Substitutions in a minibinder against a bacterial biotin/lipoyl-binding protein

The target is a bacterial biotin/lipoyl-binding protein: MRSFKFTISGNNYEVDVLKLEGSFAEVEVNGTTYQIEIERQKTETKTPILVRPKRPNPTGSHEIKREEKDTKAVLSKITSPLPGLIVQLFVKPGDQIKRGDRLLVYEAMKMENNLVAEKDGLIKTIKVQVGDNVLQGDLLMEME

The starting design is a 70-residue minibinder: GPYDDEIYRIEVRGDGVRIVVTTRARDLREMIYSLIRNAELAQGNPPLAKAIIAALAIVEILYEEYRRRQ

Structure prediction before any mutation:
Amino acid sequence: MRSFKFTISGNNYEVDVLKLEGSFAEVEVNGTTYQIEIERQKTETKTPILVRPKRPNPTGSHEIKREEKDTKAVLSKITSPLPGLIVQLFVKPGDQIKRGDRLLVYEAMKMENNLVAEKDGLIKTIKVQVGDNVLQGDLLMEME
Amino acid sequence: GPYDDEIYRIEVRGDGVRIVVTTRARDLREMIYSLIRNAELAQGNPPLAKAIIAALAIVEILYEEYRRRQ
């Protein structure tokens, strides 16, 4: 059994890794048990599974990278400034927004915080929903 | 190294909280510092802070493993 002790902002955390088998772990933190799933992906960008078609049009190669980085598809990423809980969403994919419009409300540091648009744009994707816990830096949505 | 671009996705569930941490093997050390900072920021939310600490323990183990493979 592997154990850790962390002190964070003066608070002590005693951690016991109760089980660590393959892709699963069970960890206890100050008496609270967490179930953990660990996925590992080799990123050697080998050929994707070539199910049956010939390769007249390369698949999953650098061609896809070129398309994702097309300047016409440049997206602004909106990330969480703090760890917290998504409380309310005001936008959905396809919405045209203006600078200053409210995008969502998140709870952090025991208070509700408005996340507002820093510029005009079109919401392309939303990666979170009400009730999600997020960490600082997590991607919340993308806009053009 | 041949393992630097391995991607880890770590999902932690418990006490009404679910968080997901994604990092490349080469970034494991930076993820440790990021999780410590997130734990500091989450002290007003104990269930979330403890979930972050659980993730931190796992990332520490993965980082030790990564260093041994170098």

All structures and effects on binding described here come from computational prediction, and none has been measured.

The first step makes Gln43Asp/Glu64Gln in the binder, and predicted affinity for the target is maintained. In the loop between the helices, Asp43 keeps the hydrogen bond to target Asn11 but gives up the glutamine's contacts with Ser9 and Tyr13. On helix 2, the salt bridge from position 64 to target Arg2 becomes a hydrogen bond, so the charge seems dispensable. Only improvements are carried forward, and the starting sequence remains the working design.

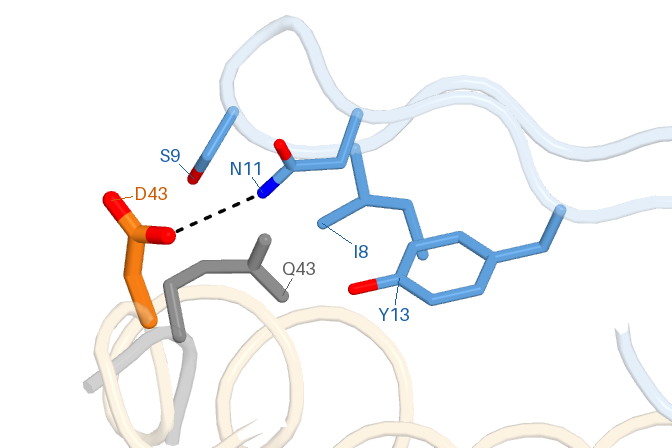
Gln43Asp, with the old side chain gray, the new one orange, and target Ile8, Ser9, Asn11 and Tyr13 blue. In every panel, a dashed line is a polar contact in that particular model; only those that persist from model to model count as bonds in the text.

For Val12Tyr/Ile19Leu, the predicted affinity class is unaltered. On strand 1, Tyr12 retains the valine's contact with target Ile36 but loses Tyr34, while Leu19 on strand 2 settles against target Leu135, which the isoleucine only grazed. Gains and losses may simply cancel.

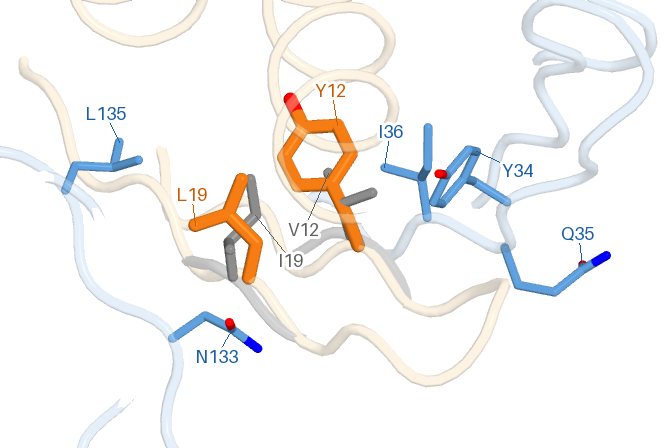
Val12Tyr/Ile19Leu beside target Tyr34, Ile36, Asn133 and Leu135.

With Asn38Glu/Ala49Trp, the binder is expected to hold the target much as the working design does. Position 38 on helix 1 lets go of target Leu135 and Gln136, while Trp49 on helix 2 rests against Tyr13, which alanine scarcely reached. The pose shifts and helix 1 sheds further contacts, suggesting that these are replaceable.

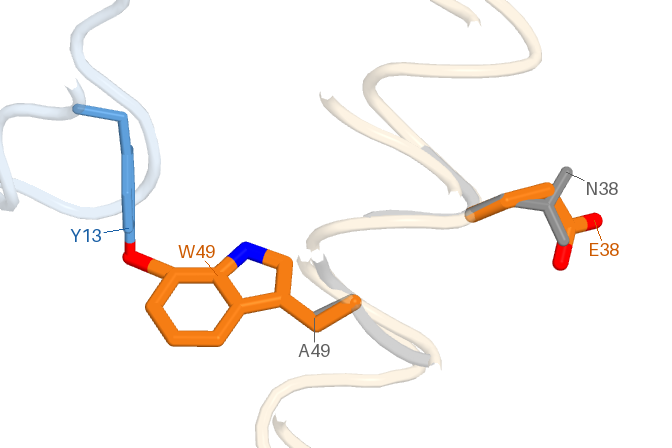
Asn38Glu/Ala49Trp with target Tyr13, the old binder superposed on the new pose.

Next comes Ile58Val, and computed affinity is maintained. One carbon shorter, this helix 2 side chain loses target Val27 but still meets Ile36 and Ile38, apparently enough hydrophobic contact here.

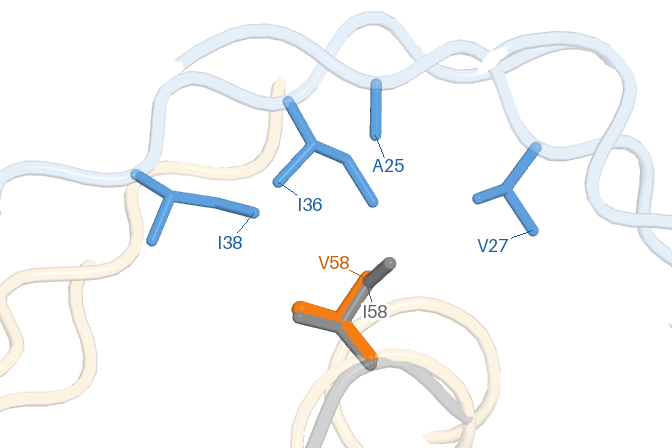
Ile58Val among target Ala25, Val27, Ile36 and Ile38.

For Gly16Ser/Ala54Glu, predicted affinity is severely compromised. In the working design, loop residue Gly16 only brushes target Asn133, whereas Ala54 on helix 2 sits against Val27 and Tyr34. The variant cannot be placed reliably, so its contacts are unknown. Forcing a carboxylate into a tight hydrophobic site is the likelier cause, although losing the flexible glycine could contribute. The pair is dropped.

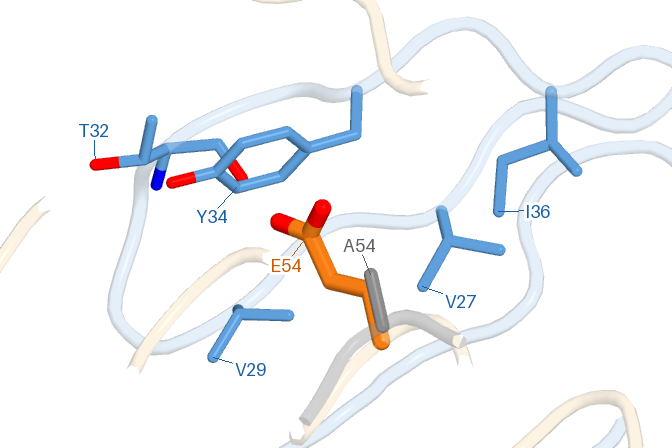
Ala54Glu overlaid on the earlier pose, with target Val27, Val29, Tyr34 and Ile36.

With Ile7Thr/Asp15Ala, modelled binding is about as tight as the working design's. Thr7 loses the isoleucine's contact with target Thr43 but preserves the main-chain hydrogen bond to Gln41, which may be what matters on this strand. In the following loop, Ala15 keeps target Tyr34 and releases Thr32.

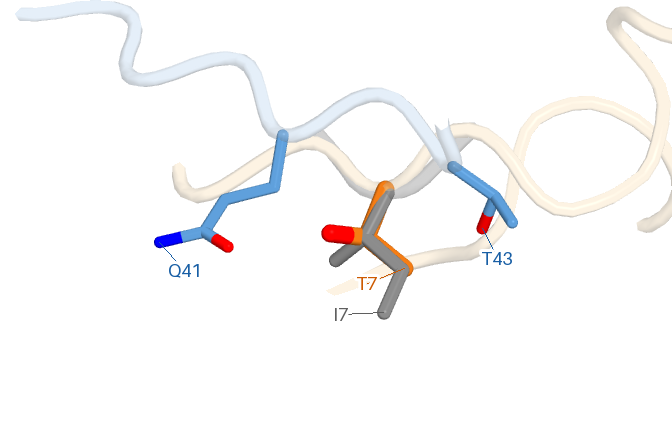
Ile7Thr alongside target Gln41 and Thr43.

Arg9Ser/Glu11Lys follows, and predicted affinity holds steady. Binder strand 1 loses both a salt bridge to target Glu39 and a like-charge approach to Glu37, while its backbone hydrogen bonds to those residues survive. Either the electrostatic changes offset each other or strand pairing dominates.

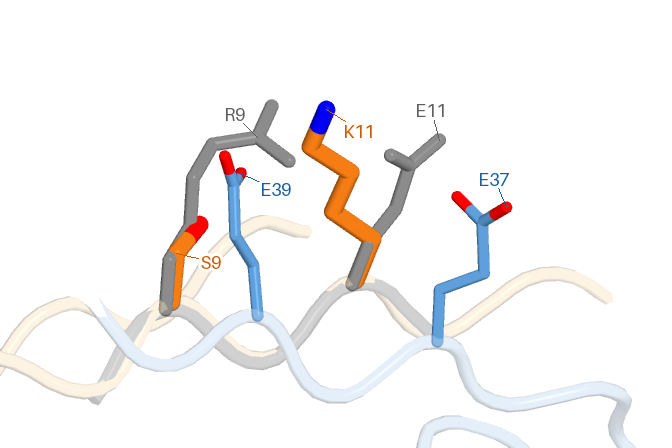
Arg9Ser/Glu11Lys opposite target Glu37 and Glu39.

For Lys50His, the computed affinity class is unchanged. Like lysine, histidine lies against target Tyr13, Val29 and Tyr34, but it lacks the hydrogen bond to Thr32. Covering this largely nonpolar patch appears to be the main job of this helix 2 position.

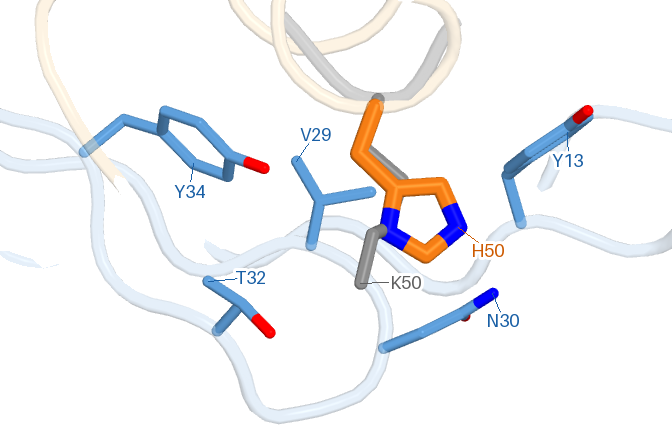
Lys50His with target Tyr13, Val29, Thr32 and Tyr34.

Carrying Gln43His/Leu62Trp, the binder is predicted to bind about as well as before. His43 loses the hydrogen bonds to target Asn11 and Tyr13, while Trp62 on helix 2 turns a marginal contact with target Ile38 into proper packing. The larger ring could be compensating, or those bonds may be worth little.

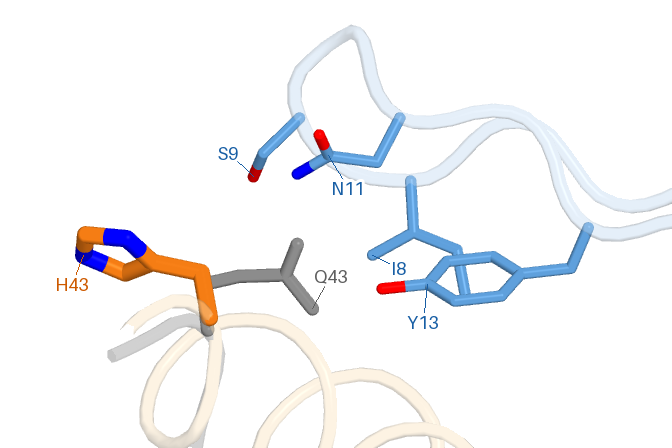
Gln43His near target Ile8, Ser9, Asn11 and Tyr13.

The next step is Glu11Ile/Arg26Gly, and expected affinity is maintained. Ile11 keeps the backbone pairing with target Glu37 and removes the neighbouring negative charge, while binder position 26 has no persistent target contact either way. The apparent repulsion probably costs little. The working design is still the starting sequence.

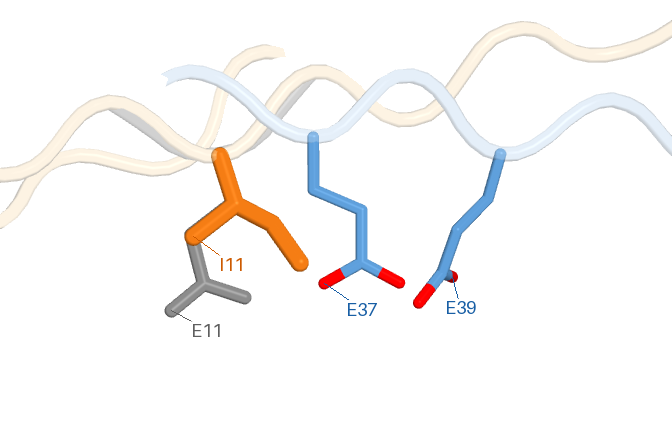
Glu11Ile beside target Glu37 and Glu39.

For Ala39Leu/Ala54His, predicted affinity falls sharply. The original alanines fit against the target, position 39 at Ile8 and position 54 at Val27 and Tyr34, and the variant yields no trustworthy complex. Neither substitution is isolated, but another collapse involving a larger residue at binder position 54 suggests there is room for little beyond a methyl group. Both are discarded.

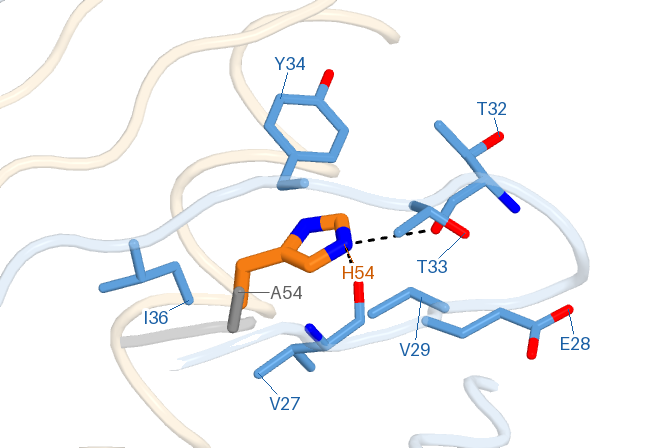
Ala54His with target Val27, Val29, Tyr34 and Ile36.

With Asp5Asn/Met31Arg, the binder is predicted to bind more tightly. Loop residue Asn5 keeps the backbone hydrogen bond to target Thr43. Arg31 on helix 1 just reaches target Leu135 and Asp138, where methionine had no lasting contact. Both substitutions make the binder less negative, which might suit nearby acidic groups, but the contacts do not settle the cause. Both enter the working design.

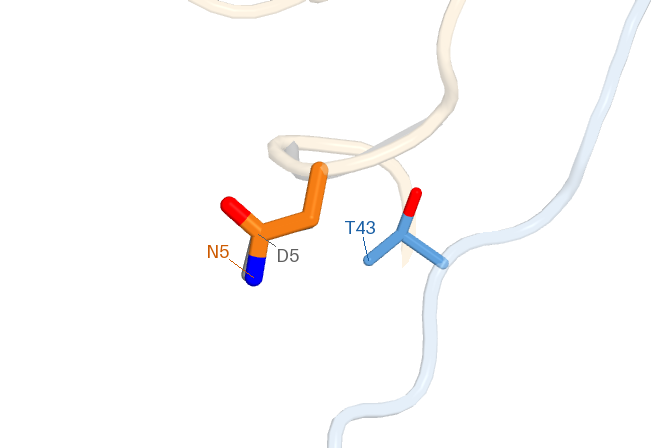
Asp5Asn next to target Thr43.

Then comes Ala57Val, and computed affinity worsens. Alanine on helix 2 touches target Phe4, and valine adds Phe6 and Val15. However, binder Glu60 loses target Phe4 and binder Ile61 loses Arg2, as though the branched side chain props the helix away from the sheet. Ala57 stays.

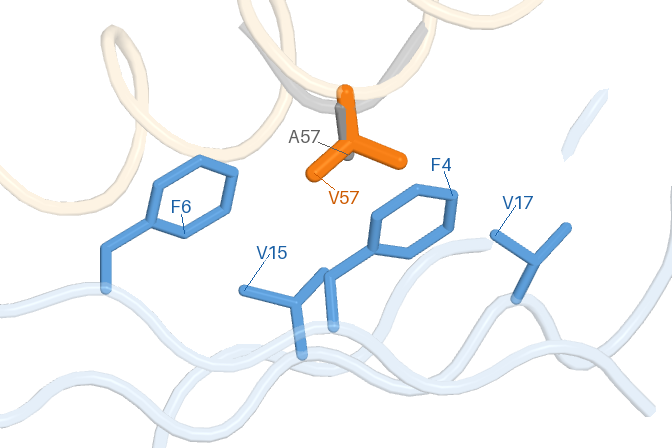
Ala57Val facing target Phe4, Phe6, Val15 and Val17.

For Ser34Ala, the predicted affinity class improves. Neither side chain makes a consistent target contact, so the interface offers no direct explanation. Alanine favors helical structure more than serine and may stabilize helix 1. The substitution joins the working design.

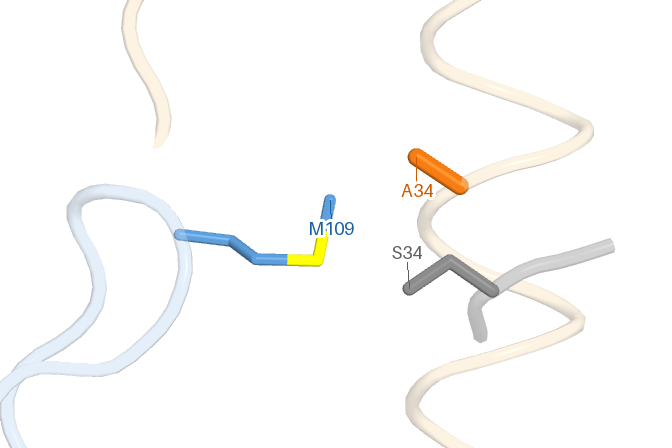
Binder Ser34Ala with target Met109.

With Ala34Met/Leu56Trp, the binder is expected to bind more loosely. Met34 gains only a glancing contact with target Gln136, and Trp56 lies on Phe6 as leucine did. Meanwhile, binder Gln43 loses target Ser9 and binder Ile53 loses Ile8. Extra bulk at either site may disturb the seating, and the pair is not kept.

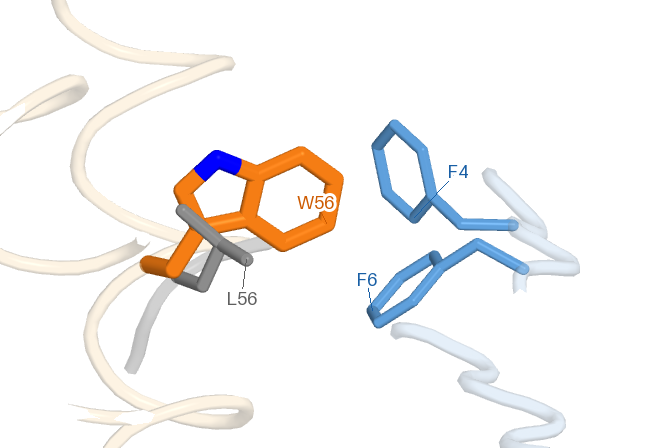
Leu56Trp against target Phe4 and Phe6.

Ala34Gln/Gln43Val is next, and modelled affinity worsens. Gln34, like alanine, has no stable target contact. Val43 cannot make the glutamine's side-chain hydrogen bonds to target Asn11 and Tyr13, and also loses Ile8 and Ser9. Since aspartate and histidine were tolerated at position 43 in earlier pairs, lost bonds alone are a doubtful explanation; valine's branching or the replacement of Ala34 may matter. Neither substitution is retained.

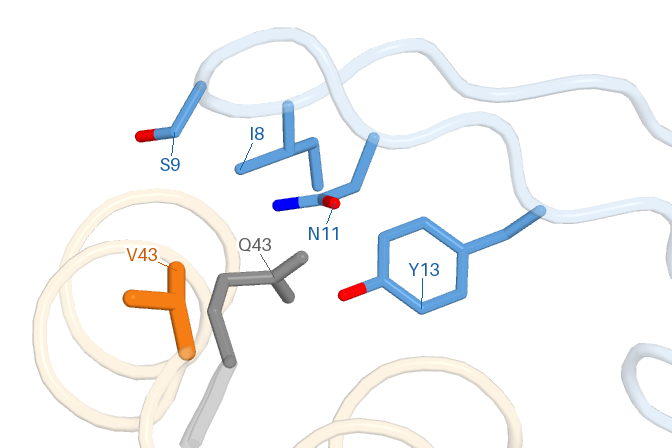
Gln43Val beside target Ile8, Ser9, Asn11 and Tyr13.

For Ala51Leu, predicted affinity is compromised. Both side chains meet target Tyr34 from helix 2, but contacts elsewhere rearrange. The binder's strands pick up target Gly131, Asp132 and Asn133, while binder Leu41 loses target Leu82 and binder Gln43 loses Ile8. The larger residue plausibly nudges the binder into a poorer fit, and Ala51 stays.

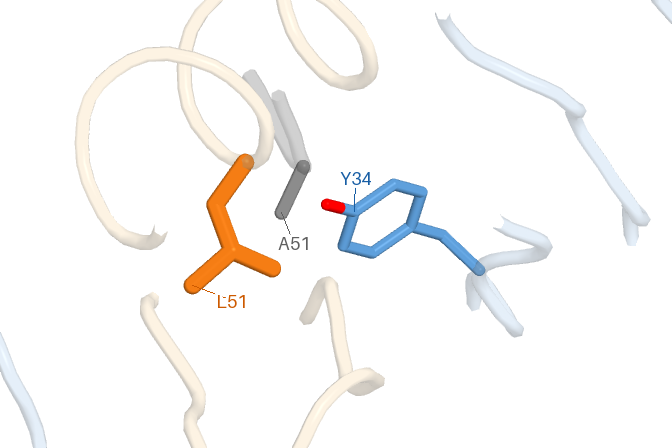
Ala51Leu against target Tyr34.

The best design overall carries Asp5Asn/Met31Arg/Ser34Ala, has a confidently modelled interface, and is predicted to bind far better than the start: GPYDNEIYRIEVRGDGVRIVVTTRARDLRERIYALIRNAELAQGNPPLAKAIIAALAIVEILYEEYRRRQ

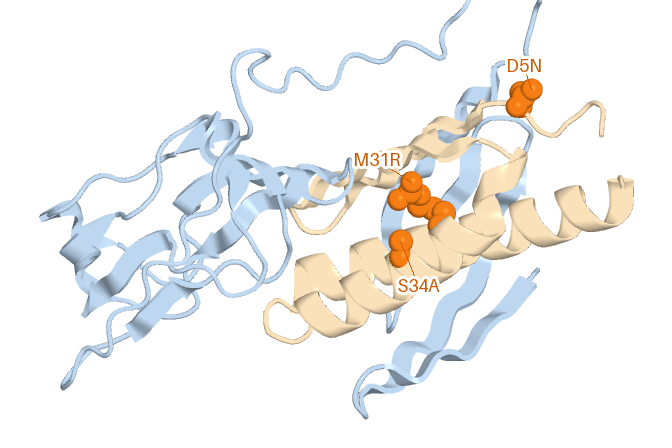
The final complex, with the target pale blue, the binder pale orange and the Asp5Asn/Met31Arg/Ser34Ala side chains as orange spheres.

The predictions favor a binder that pairs a strand with the target's sheet and lays a helix across its hydrophobic face. Binder positions 7, 9, 11 and 13 form backbone hydrogen bonds with target Gln41, Glu39, Glu37 and Gln35, and side-chain identity seems to matter little at 7, 9 and 11. On helix 2, Ile53, Leu56, Ile58 and Ile61 supply nonpolar packing, with valine acceptable at 58, and either lysine or histidine at 50 covers target Tyr13, Val29 and Tyr34. The polar contacts of binder Gln43 and Glu64 tolerate some change.

Above all, the predictions favor keeping alanine at binder positions 51, 54 and 57, where the helix approaches the target closely. Added bulk there is best avoided, apparently most of all at 54, though that position changed only in pairs. Away from this core, they favor alanine at binder position 34 and Asn5 together with Arg31.